# Editing an antibody against human Thy-1

Human Thy-1 membrane glycoprotein (CD90) is a cell-surface protein with a single immunoglobulin-like domain.

Target sequence: QKVTSLTACLVDQSLRLDCRHENTSSSPIQYEFSLTRETKKHVLFGTVGVPEHTYRSRTNFTSKYNMKVLYLSAFTSKDEGTYTCALHHSGHSPPISSQNVTVLRDKLVKC

Starting antibody Fv: VH: QVQLVQSGAEVKKPGASVKVSCKASGYTFTDYLINWVRQAPRQGLEWMGMIHPEYGVARYAQKFKDRVTMTRDTSTSTVYMELSSLRSEDTAVYYCAREDYDGDKLLGLGYWGQGTLVTVSS VL: DIVMTQTPLSLSVTPGQPASISCRSSESLLDRKGNNYLYWYLHKPGQPPQLLIYLASNRASGVPDRFSGSGSGTDFTLKISRVEAEDVGVYYCMQGRKIPYTFGGGTKVEIK

The site centres on a helical stretch of Thy-1 containing H53, T54, R56, S57 and R58, beside loops carrying T47 to V50 and G91 to P94. Target residues have no prefix, while H: and L: mark the antibody's heavy and light chains, each numbered sequentially. All structures and outcomes here come from comparing computed models, and none is measured. Each mutant is judged against the reference, the best design up to that point.

## H:R59W

Q: In CDR-H2, H:R59 hydrogen-bonds to the backbone of R56 and T59 and rests against S57. What happens with tryptophan?

A: The modelled interface deteriorates sharply, and no reliable pose emerges. A rigid indole probably cannot reproduce arginine's reach and hydrogen bonds.

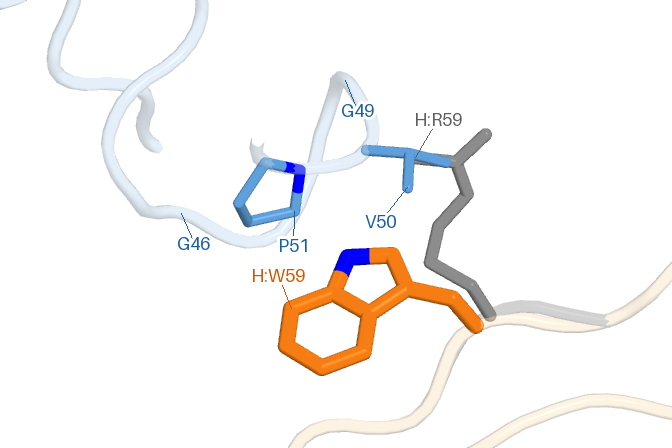
H:R59W with the old binder overlaid on the new pose: old side chain gray, new one orange, and target G46, G49, V50 and P51 blue. Here and below, any dashes link polar atoms that lie close in one sampled model; a bond that most other predictions lack is treated as absent in the text.

## H:R59Y

Q: Can tyrosine take over the same arginine's bonds to R56 and T59?

A: Again the modelled interface deteriorates greatly, leaving the pose uncertain. Both results suggest that this stretch of backbone suits a flexible hydrogen-bond donor better than an aromatic ring.

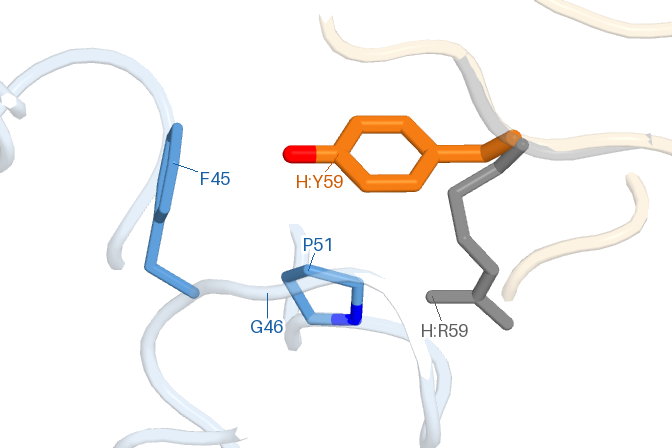
H:R59Y with the old binder overlaid on the new pose, beside target F45, G46 and P51.

## H:G103L and H:D104N

Q: In CDR-H3, H:G103 grazes H53, and H:D104 lies against the similarly charged E52. What do leucine and asparagine do?

A: Together they make the modelled interface deteriorate, with no dependable pose. Losing glycine's flexibility may outweigh any relief of repulsion, but the two effects cannot be separated.

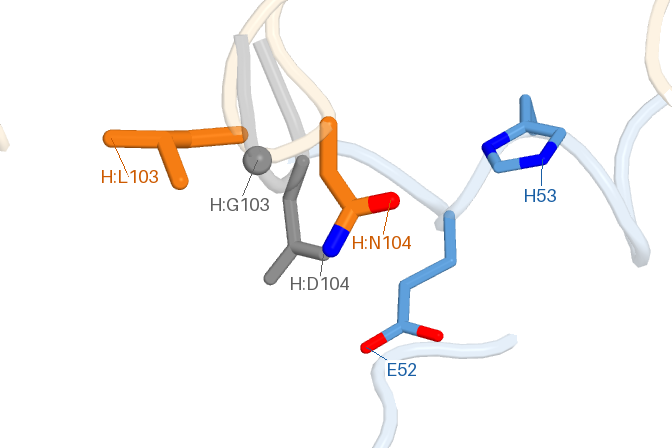
H:G103L and H:D104N with target E52 and H53.

## H:Y55E

Q: H:Y55 in CDR-H2 lies against R58 and A74. How does glutamate fare?

A: The modelled interface deteriorates severely, and the antibody cannot be placed confidently. Although glutamate could pair with R58, the ring's broad packing surface seems to matter more.

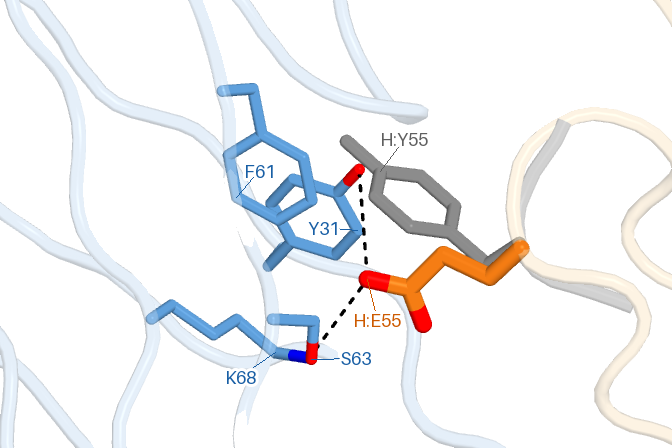
H:Y55E with the old binder overlaid on the new pose, beside target Y31, F61, S63 and K68.

## L:K98R

Q: L:K98 in CDR-L3 only brushes T47. Does arginine behave differently?

A: Yes, the modelled interface improves, and this mutant becomes the reference. L:R98 packs against T47 and hydrogen-bonds to the backbone of G46 and T47, while L:R32 leaves V48. Charge is unchanged, so the likely advantage is the guanidinium group's shape and extra donors.

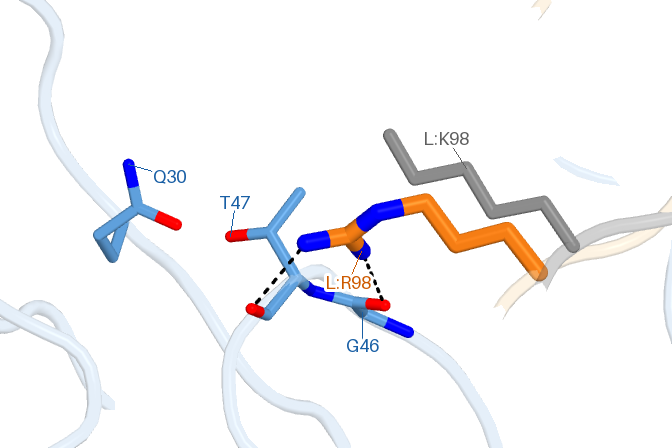
L:K98R with target Q30, G46 and T47.

## L:Y37W

Q: L:Y37 in CDR-L1 sits against V50. What follows from a larger ring?

A: The modelled interface deteriorates. There is no trustworthy pose to inspect, but tryptophan may fit the space beside V50 less well.

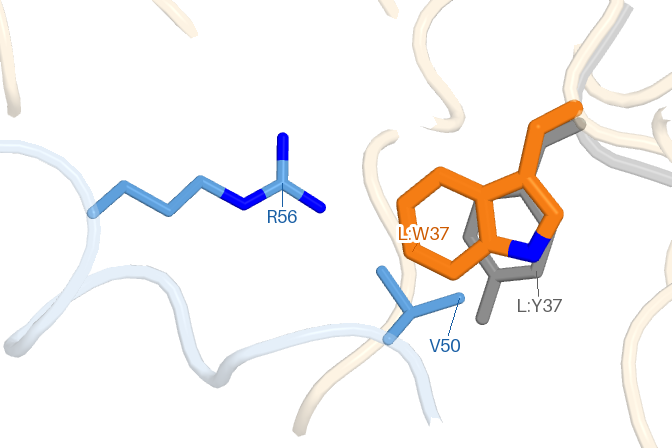
L:Y37W with target V50 and R56.

## H:A58S

Q: H:A58 in CDR-H2 makes marginal contact with S57. What does adding a hydroxyl do?

A: With serine the modelled interface deteriorates and the pose is unresolved. A polar group might disturb the segment that presents H:V57 and H:R59.

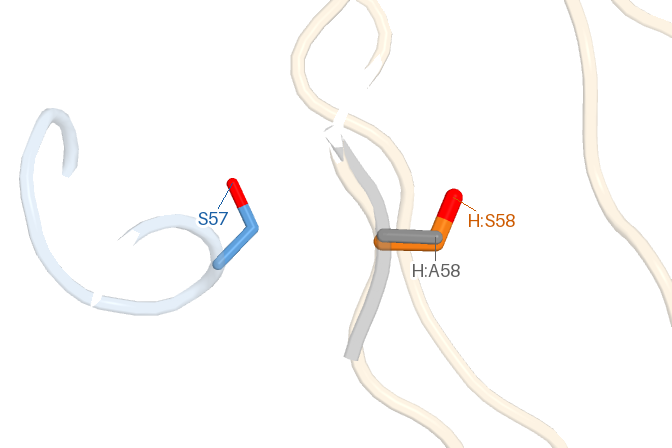
H:A58S with target S57.

## L:D31L

Q: L:D31 in CDR-L1 skims V50 and H92. How does hydrophobic leucine compare?

A: The modelled interface deteriorates slightly. Leucine only grazes T47, V50 and H92, so it probably buries little surface. Elsewhere, H:Y55 gains a hydrogen bond to R58, but heavy-chain packing on H53, R56 and S73 thins.

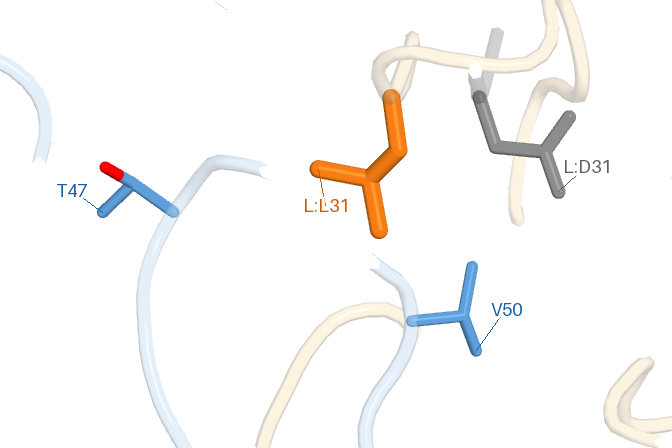
L:D31L with target T47 and V50.

## H:L106Q

Q: H:L106 in CDR-H3 scarcely reaches R56. What changes with glutamine?

A: The modelled interface improves, and the edit is kept. H:Q106 packs against R56 and hydrogen-bonds to it, although H:M50 and H:D104 lose packing. An amide oxygen plausibly suits arginine better than leucine's hydrocarbon tip does.

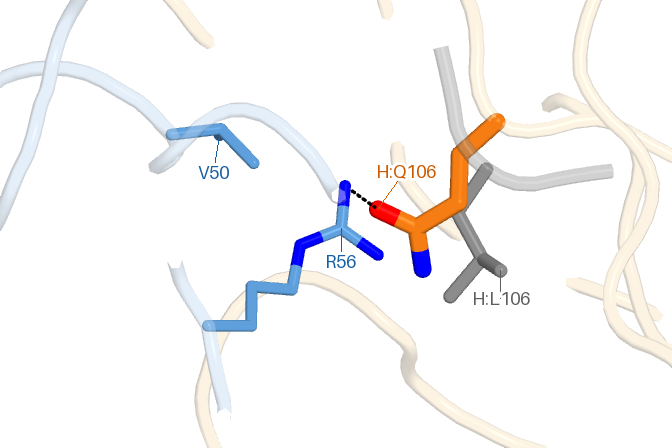
H:L106Q with target V50 and R56.

## H:Y101Q

Q: H:Y101 in CDR-H3 leans on H53. What does glutamine do here?

A: The modelled interface holds about level, so the reference stays. Glutamine keeps the packing and adds a hydrogen bond to H53, but H:R59, H:Q106 and L:R98 lose bonds to T59, R56 and G46, respectively. Gains and losses may cancel.

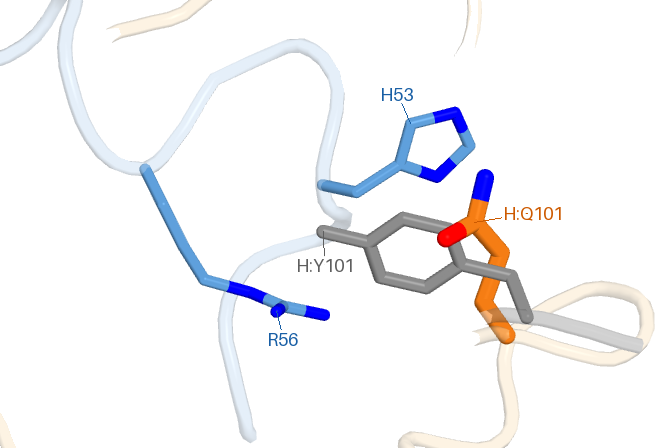
H:Y101Q with target H53 and R56.

## L:R98K

Q: L:R98 bonds to the backbone of G46 and T47. What if lysine returns?

A: The modelled interface deteriorates, so arginine remains. Lysine loses those bonds and hardly meets T47, and a new salt bridge from H:E54 to K78 does not compensate. This supports the idea that arginine's backbone bonding matters.

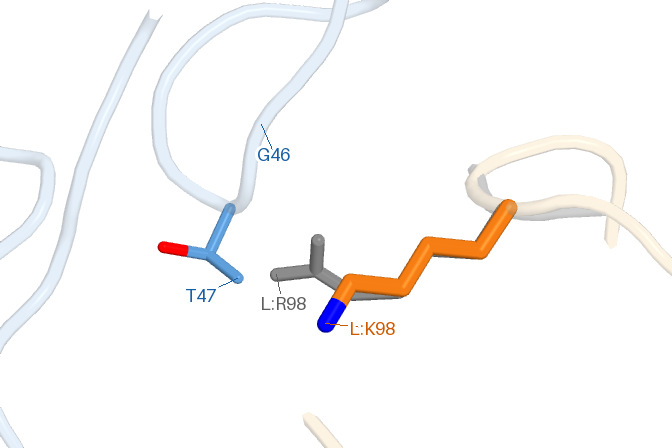
L:R98K with target G46 and T47.

## L:I99V

Q: L:I99 in CDR-L3 packs against R56. Does shortening it to valine matter?

A: It does: the modelled interface deteriorates. Valine still meets R56, but H:V57 loses its packing on S57 and H:R59 its bond to T59. The smaller side chain may let the antibody settle differently.

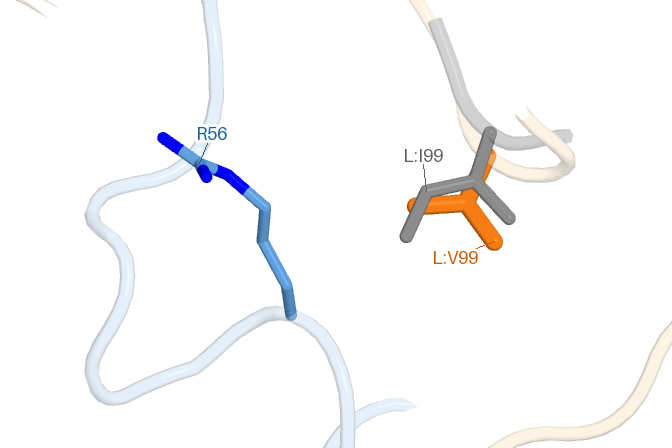
L:I99V with target R56.

## L:Y37V

Q: What if valine replaces the L:Y37 ring that lies against V50?

A: The modelled interface deteriorates. Valine makes only faint contact with V50, and L:R98 loses its bond to G46. Since tryptophan is also disfavored, tyrosine's size and shape appear to suit this spot.

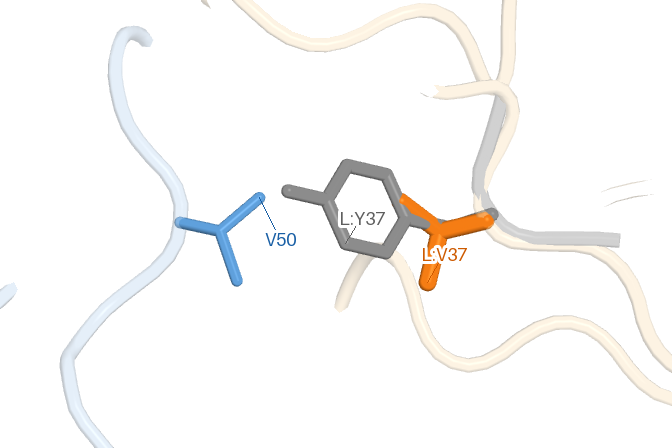
L:Y37V with target V50.

## H:G103E

Q: H:G103 lightly touches H53. What is the effect of glutamate?

A: The modelled interface improves slightly, and the edit joins the reference. Glutamate has no steady target partner, so direct contacts do not explain the gain. The effect may be indirect: H:L33 gains a backbone hydrogen bond to H53 and packing on R56, while H:R59 and H:Q106 lose their bonds to R56.

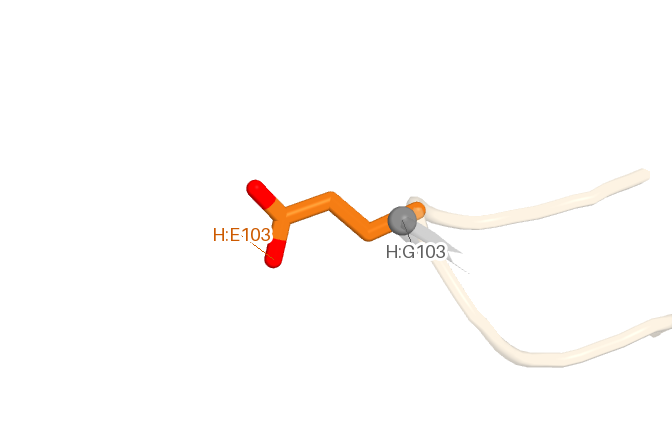
H:G103E, with no target residue near enough to draw.

## L:R32G

Q: L:R32 in CDR-L1 touches V48 and sits near the likewise positive K41. What happens without its side chain?

A: The modelled interface is essentially unchanged, and the edit is not kept. Glycine's backbone hydrogen-bonds to the V48 backbone and to H92. These bonds and reduced repulsion may balance the lost packing.

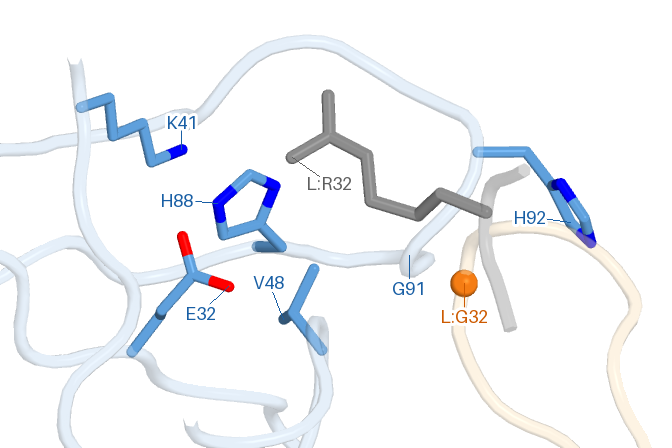
L:R32G with target E32, K41, V48, H88, G91 and H92.

## H:Y32Q and L:L30H

Q: H:Y32 in CDR-H1 brushes H53, and L:L30 in CDR-L1 brushes H92. How do glutamine and histidine fare?

A: With this pair the modelled interface deteriorates. H:Q32 has no lasting contact and L:H30 stays marginal, while H:L33 loses its bond to H53 and its packing on R56. The original residues may support their loops, though neither edit can be singled out.

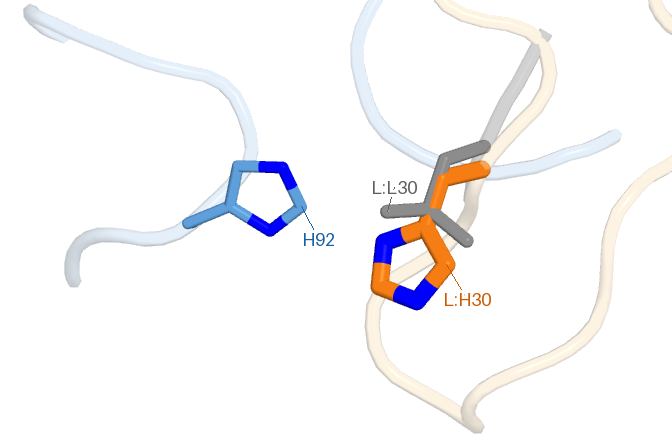
L:L30H with target H92.

## H:A58N

Q: H:A58 sits at the edge of S57. What does asparagine bring?

A: The modelled interface deteriorates. Asparagine engages S57 no further, and shifts elsewhere offer no clear explanation. Taken with serine, it suggests a preference for a small nonpolar residue.

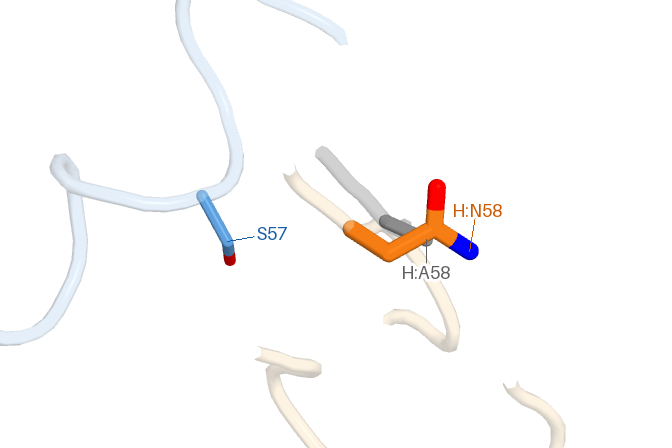
H:A58N with target S57.

## H:D31K and H:V57A

Q: H:D31 in CDR-H1 grazes H53, while H:V57 in CDR-H2 touches S73 and bonds to S57 through its own backbone. What do lysine and alanine change?

A: The modelled interface improves, and both edits are kept. H:K31 remains peripheral, H:A57 retains the backbone bond and packs on R58 instead of S73, and H:Q106 regains its bond to R56. A closer fit or the altered charge could contribute, but neither edit is tested alone.

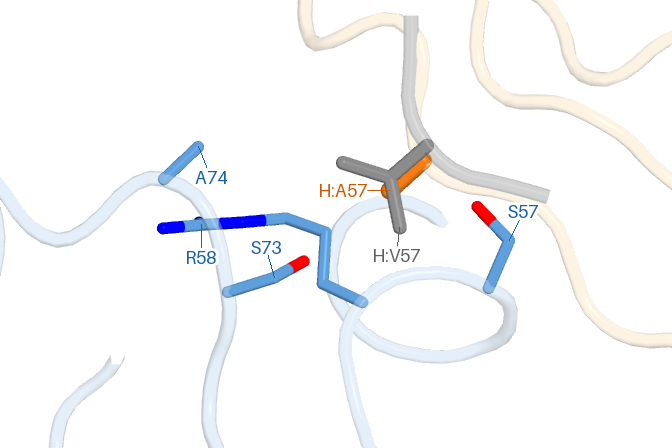
H:V57A with target S57, R58, S73 and A74.

## The resulting design

The best design carries L:K98R, H:L106Q, H:G103E, H:D31K and H:V57A. Its modelled interface improves greatly over the start and is predicted with moderate confidence.

Final sequence: VH: QVQLVQSGAEVKKPGASVKVSCKASGYTFTKYLINWVRQAPRQGLEWMGMIHPEYGAARYAQKFKDRVTMTRDTSTSTVYMELSSLRSEDTAVYYCAREDYDEDKQLGLGYWGQGTLVTVSS VL: DIVMTQTPLSLSVTPGQPASISCRSSESLLDRKGNNYLYWYLHKPGQPPQLLIYLASNRASGVPDRFSGSGSGTDFTLKISRVEAEDVGVYYCMQGRRIPYTFGGGTKVEIK

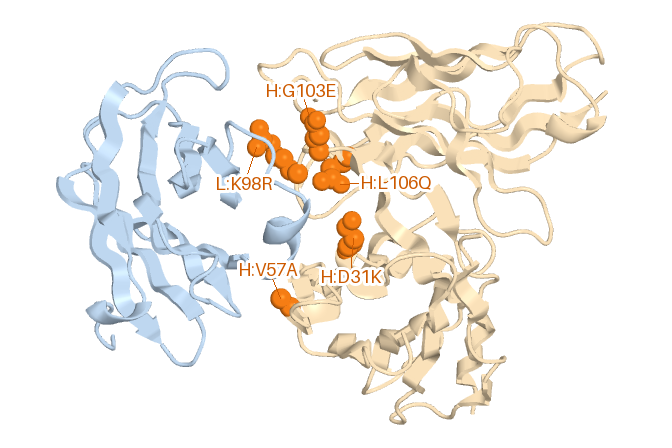
The final complex, with Thy-1 pale blue, the antibody pale orange and side chains that differ from the start as orange spheres.

## What Thy-1 wants from a binder

The predictions favor surrounding R56 with complementary groups: an acid at H:E99, hydrogen-bond partners at H:Q106 and L:Y101, and hydrophobic packing from L:I99 and H:M50. Nearby, H:L33 and H:Y101 cover H53, with glutamine tolerated in place of the latter.

They also favor arginine where the target offers backbone, at H:R59 along the helix and L:R98 at the T47 loop. Tyrosine suits H:Y55 against R58 and A74, and L:Y37 against V50.

The models argue against aromatics at H:R59, glutamate at H:Y55, polar replacements for H:A58, lysine at L:R98, resizing L:Y37 and shortening L:I99. A new hydrogen bond is no guarantee of a predicted gain, since contacts elsewhere can be lost as it forms.